# Substitutions in a nanobody against a DUF2007 protein

The target was a DUF2007 domain-containing protein from a Gammaproteobacteria bacterium.

Target sequence: MFSRIAYSTDIAEFVLMTALLRDHGIEVLDMMRAGHVSIAGVDHGFYVQVPESQMIKARRWLTDSEFSHCVITEKTG

Starting nanobody, numbered sequentially: QVQLVESGGGLVQAGGSLRLSCAASGSIFGKNSPGWYRQAPGKQRDFLAVITRGGIAAYADSVKGRFTISRDNAKNTAYLQMNSLKVEDTAVYYCAANEFGSKSNNYWGQGTQVTVSS

Structure prediction before any mutation:
Amino acid sequence: MFSRIAYSTDIAEFVLMTALLRDHGIEVLDMMRAGHVSIAGVDHGFYVQVPESQMIKARRWLTDSEFSHCVITEKTG
Amino acid sequence: QVQLVESGGGLVQAGGSLRLSCAASGSIFGKNSPGWYRQAPGKQRDFLAVITRGGIAAYADSVKGRFTISRDNAKNTAYLQMNSLKVEDTAVYYCAANEFGSKSNNYWGQGTQVTVSS
């Protein structure tokens, strides 16, 4: 089960976050082909998704980095 | 005054290699993360690669395994090594300095043309 822990509209910011987390042994959902989705002319941002078992560790790594502004706690319904 | 100057572009045959450089004025890369982008005529600017101050690099899927971003902190310079070039890589290549966590502007170079012939 993967959960969203961060969000960015900037592809460079997103790919760096995923690289940082993977460097620390955290599994990040592979969205390389779907990392930027344009549907009917609407651009979407990028969600960093990790297994629920790693959420707390992953959020801590991001919060202690230059990407703390990307961390989210919002749930989607 | 902040300036980014790209160099190393040119004409190269498919399958060839090219190394781009981005020289930054001042210490811009001490605070900002270097990135490389490209834009082909009539297309949107595409992200290619970015690297942190600590050396963590990330790539767009389309260039992973072929392109390598690096930096030389002493020279305040970023590099893009491009191998196994394809005609589809033909574009103007731009260097950027990204300041994450700020709404302030990214800084961009003027671009360098890379043309890959078959």

Every structure and every effect on binding described here was predicted by computation rather than measured.

## I56F+A58L+Y59F+F100I

For binding to the target, I56F+A58L+Y59F+F100I was predicted to be detrimental. In the starting design, which served as the template, I56 lay against target A19 and L20, A58 against V15 and L16, and F100 against A12, E13, L16 and F67. Binder Y59 had no stable contact. The mutant could not be placed reliably, perhaps because three nonpolar contact residues changed shape at once.

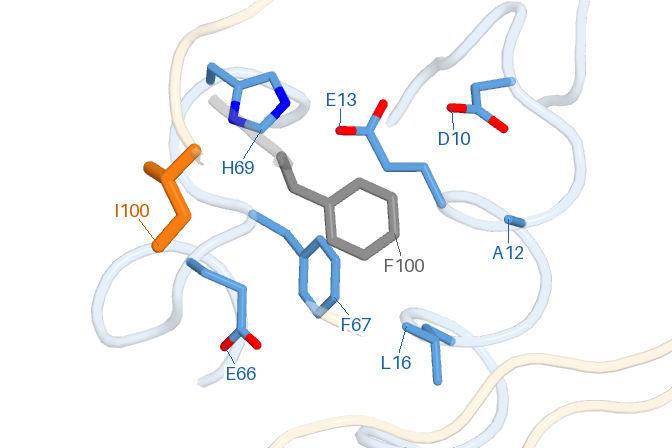
F100I overlaid on the template's pose near target L16 and F67, with the old side chain gray, the new one orange and target residues blue. Here and below, any dashes link polar atoms that lie close in one sampled model; the discussion ignores those that don't recur across predictions.

## S33G+V50L+G101D

The S33G+V50L+G101D mutant performed worse than the template in the prediction. Binder S33 had grazed target L16, V50 had rested on A12 and L16, and the G101 backbone had hydrogen-bonded to H69. No dependable binding position emerged, and the three effects could not be separated.

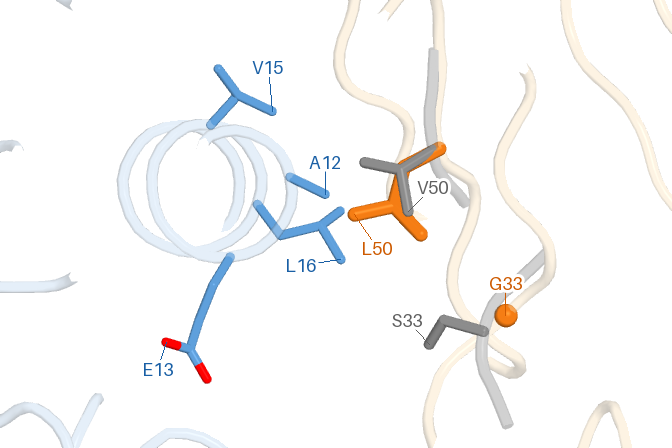
V50L and S33G overlaid on the template's pose near target A12 and L16.

## S33Q+F100I+G101A

The computed affinity of S33Q+F100I+G101A was lower than the template's. The substituted residues had faced a target surface including L16, F67 and H69, and their new contacts were uncertain. F100I was shared with the first mutant, suggesting, without isolating it, a need for the aromatic ring.

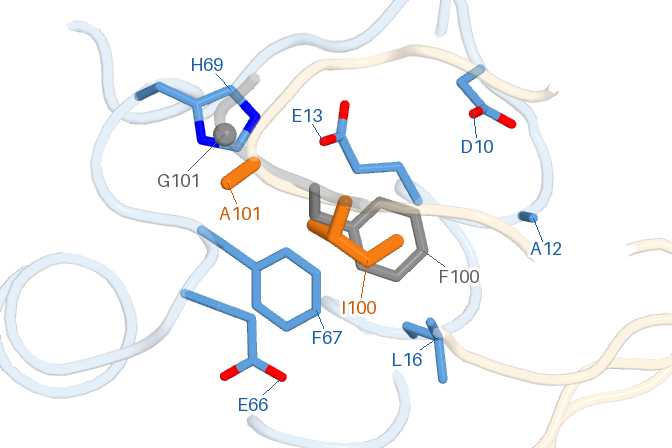
F100I and G101A beside target L16, F67 and H69.

## I56L

I56L was predicted to benefit binding, and this mutant became the template. In the binder's CDR2 loop, leucine kept the contacts with target A19 and L20 and also reached L16, while binder T52 gained contact with target E66. Leucine branches farther from the backbone than isoleucine, which may have fitted this nonpolar helical surface better.

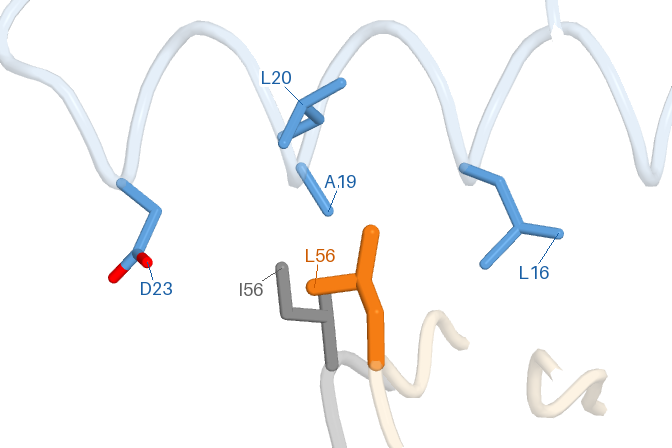
I56L beside target L16, A19 and L20.

## N98K

In the model, the N98K mutant outperformed the template and replaced it. Binder N98, in CDR3, had lacked a steady partner, whereas lysine lay against target D10 and formed a salt bridge with it. Its length and positive charge probably suited this acidic loop residue.

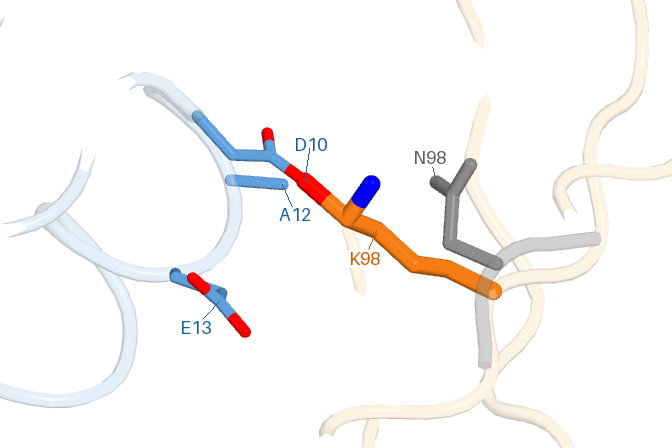
N98K beside target D10, A12 and E13.

## V50D

The expected affinity of V50D was far below the template's. Valine in CDR2 had covered target A12 and L16, but the mutant had no reliable placement. Burying aspartate against nonpolar side chains would strip water from its charge without supplying a partner, a likely reason for the loss.

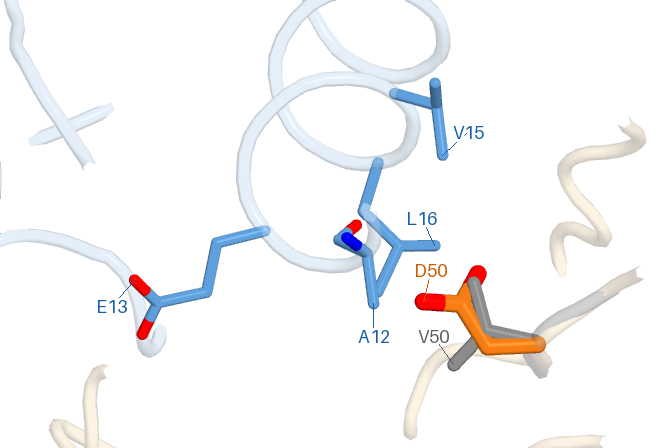
V50D overlaid on the template's pose near target A12 and L16.

## P34I+F100Y+G101A+K103R

P34I+F100Y+G101A+K103R was computed to be beneficial, and all four substitutions entered the template. Y100 retained the ring's contacts with target E13, L16 and F67, though not E66. A101 touched target E66 in place of glycine's hydrogen bond to H69, and R103 reached H69 where lysine had made no lasting contact. Binder position 34 stayed off the interface. CDR3 had thus redistributed its contacts, but no single substitution could be credited.

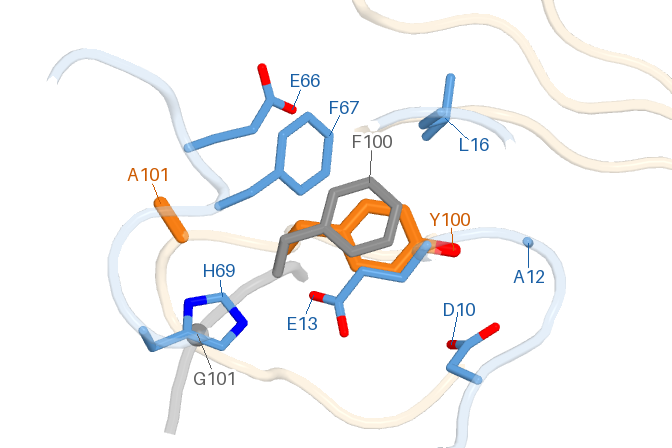
F100Y and G101A beside target E13, L16, E66 and F67.

## N105P

The N105P mutant was predicted to perform far worse than the template. Neither residue at this CDR3 position held the target, yet binder Y100 lost target E13, L16 and F67. New contacts, from Y100 to target E66 and from binder K98 to D10 and E13, evidently did not compensate. Proline restricts the backbone and may have reshaped the loop.

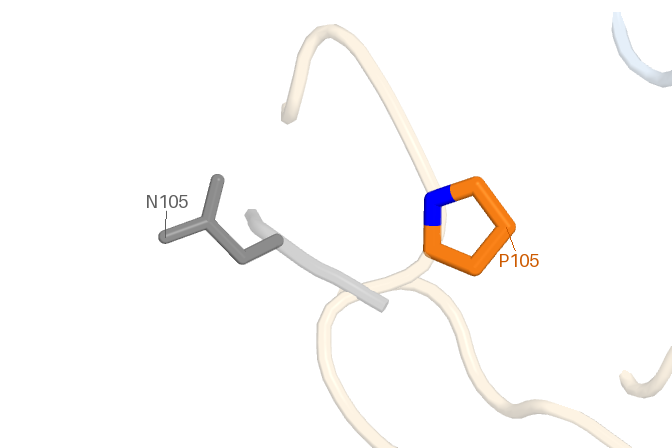
N105P, with the template overlaid on the mutant's pose and no target residue close enough to draw.

## A57T

The modelled affinity of A57T was about the same as that of the template, which was retained. Alanine in CDR2 had brushed target A19, and threonine only brushed L16 and A19. The position seemed peripheral enough to tolerate a small polar group.

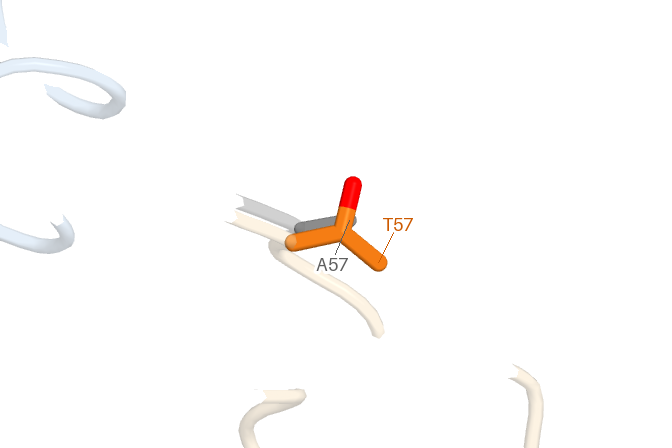
A57T, with no target residue close enough to draw.

## A57P+Y100S+R103H

A57P+Y100S+R103H was predicted to be severely detrimental. Binder A57 had skimmed target A19, Y100 had covered E13, L16 and F67, and R103 had met H69. The mutant's position was unresolved. Loss of the tyrosine ring, loss of arginine and a constrained CDR2 backbone were all plausible causes.

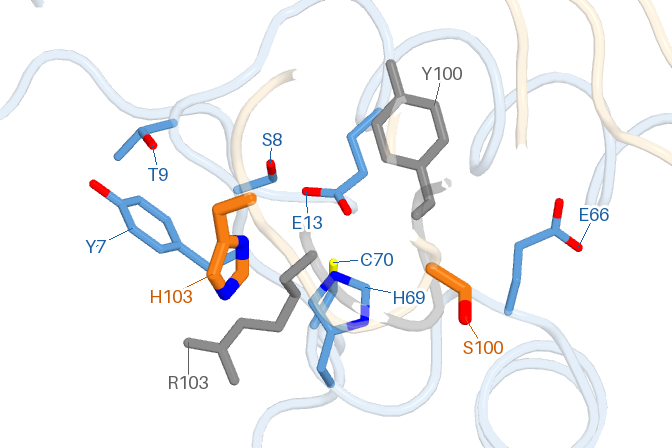
Y100S and R103H with target E13, E66 and H69.

## V50P+T52Y+L56M+Y100F

The V50P+T52Y+L56M+Y100F mutant fared far worse than the template in the calculation. All four original residues had touched target L16, and no trustworthy arrangement replaced theirs. Because phenylalanine had served at binder position 100 earlier, the three CDR2 substitutions were the likelier source of trouble.

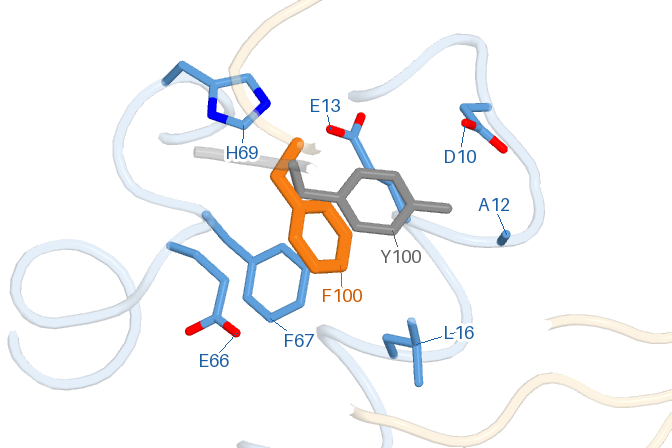
Y100F with target E13, L16 and F67.

## R103Y

The predicted affinity of R103Y was far lower than the template's. Both side chains rested against target H69, so the contacts did not explain the result. Arginine's positive charge may have mattered near such an acidic site.

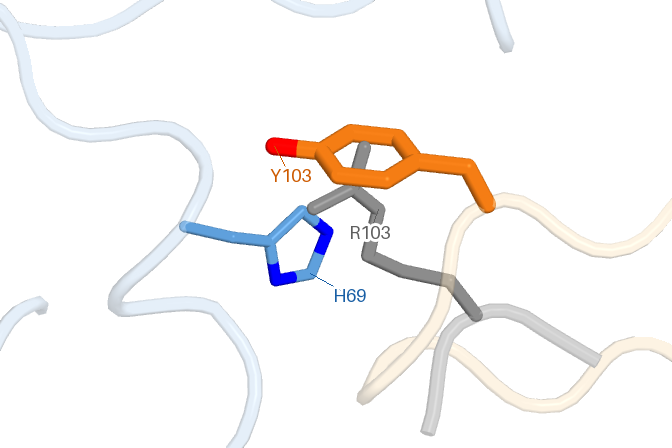
R103Y beside target H69.

## K98T

For modelled binding, K98T was strongly detrimental. It removed the lysine that had formed a salt bridge with target D10, and the mutant could not be positioned with confidence. Threonine, like the original asparagine, is short and neutral, supporting the inference that reach and charge mattered here.

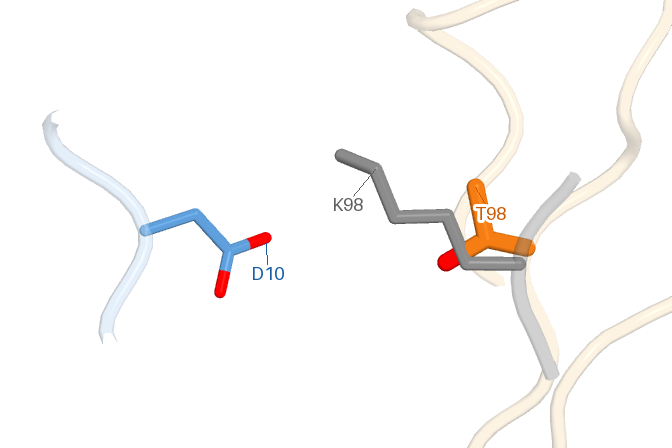
K98T overlaid on the template's pose near target D10.

## N32Y+T52N+E99N

The N32Y+T52N+E99N mutant was predicted to outperform the template and took its place. N52 kept threonine's contact with target L16 and added a hydrogen bond to E66, while binder Y100 gained contacts with target D10 and E66. Binder positions 32 and 99 had no steady partners before or after, although removing the E99 charge may have eased repulsion from the acidic site. The individual contributions remained unknown.

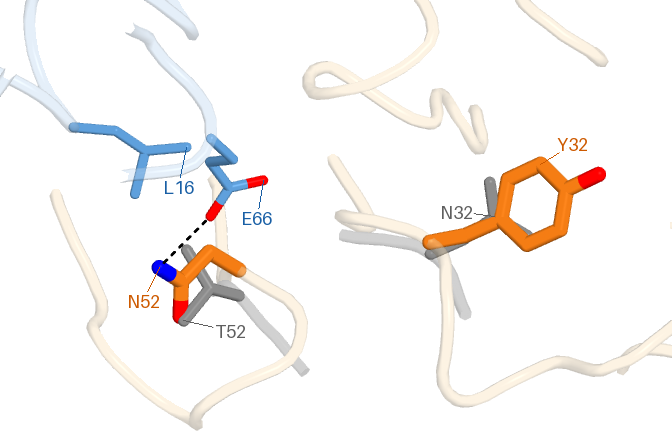
T52N and N32Y with target L16 and E66.

## A57T+A58G+N105P

The computed affinity of A57T+A58G+N105P fell below the template's. G58 only grazed target V15 and L16, where alanine had packed, while T57 remained marginal and P105 stayed off the interface. Binder Y100 lost target D10 and E13, although binder N52 and K98 gained contacts. Given the earlier single mutants, the proline was a likelier cause than the threonine, and the missing methyl group at 58 may have contributed.

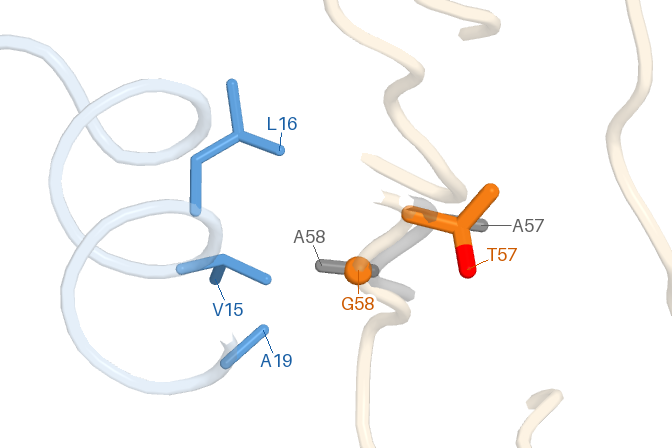
A58G and A57T beside target V15, L16 and A19.

## A58L

A58L was expected to harm binding greatly. Leucine kept alanine's contacts with target V15 and L16 and added A19. However, binder L56 lost target A19 and L20, and binder N52 lost its hydrogen bond to E66. The larger side chain appeared to wedge its CDR2 neighbours away from the target.

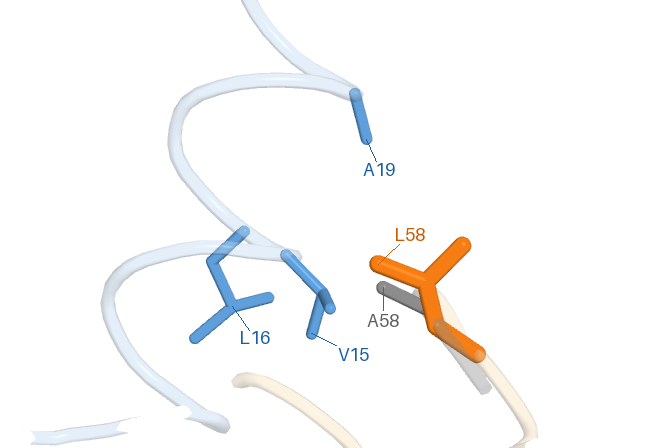
A58L beside target V15, L16 and A19.

## Y100N

The Y100N mutant performed worse than the template in the model. Tyrosine had hydrogen-bonded to target D10 and spanned D10, E13, L16, E66 and F67. Asparagine reached only the last two, with a hydrogen bond to E66. Binder A101 lost target E66, while binder K98 gained a salt bridge to E13. The new polar interactions apparently could not replace the ring's broad coverage.

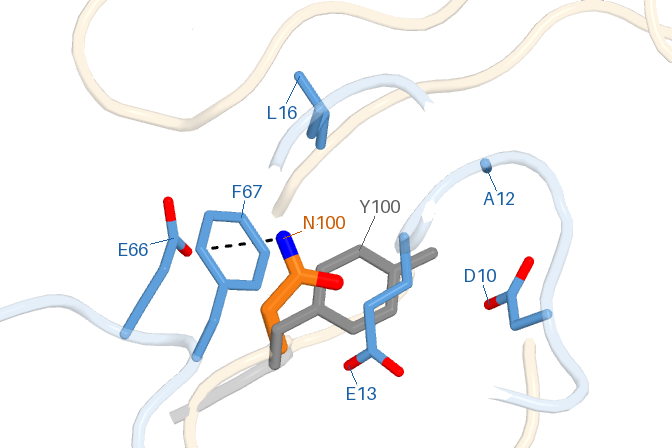
Y100N beside target D10, L16, E66 and F67.

## V50T+A57V+Y100S

The predicted affinity of V50T+A57V+Y100S was lower than the template's. T50 preserved valine's contacts with target A12 and L16, and V57 remained peripheral. S100 kept only E66 of tyrosine's target partners, hydrogen-bonding to it, and binder A101 lost that residue. Binder N52, K98 and R103 gained contacts, but the missing ring probably outweighed them, as with Y100N. The other two substitutions may also have carried a cost.

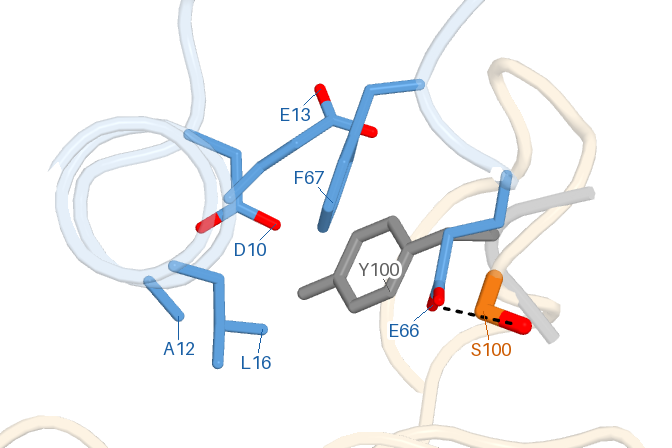
Y100S beside target D10, L16, E66 and F67.

## N32Y+P34I+T52N+I56L+N98K+E99N+F100Y+G101A+K103R

The best design was the template established by N32Y+T52N+E99N. It carried these nine substitutions, had a confidently modelled interface and was predicted to bind far better than the starting nanobody.

Final sequence: QVQLVESGGGLVQAGGSLRLSCAASGSIFGKYSIGWYRQAPGKQRDFLAVINRGGLAAYADSVKGRFTISRDNAKNTAYLQMNSLKVEDTAVYYCAAKNYASRSNNYWGQGTQVTVSS

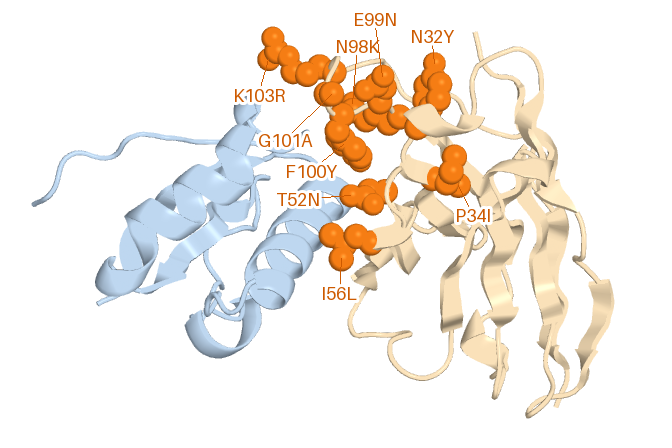
The final complex, with the target pale blue, the binder pale orange and side chains that differ from the start as orange spheres.

The predictions favored closely fitted nonpolar side chains over the target's helical patch of I11, A12, V15, L16, A19 and L20. Binder framework residue F47, which was never varied, covered it together with V50, L56 and a small alanine at 58. Around the patch, the favored binder residues were an aromatic ring at 100 spanning target L16 and F67, and arginine at 103 beside target H69. Lysine was preferred at binder position 98, although its salt bridge to target D10 was not a steady feature of the final model. Binder N52 and A101 both engaged target E66, but neither was tested alone.

The predictions disfavored a negative charge at binder position 50, bulk at 58, small polar residues at 100, proline at 105, and the neutral replacements tried at 98 and 103. Added contacts did not rescue mutants that disturbed the CDR2 fit or the packing of the ring at 100.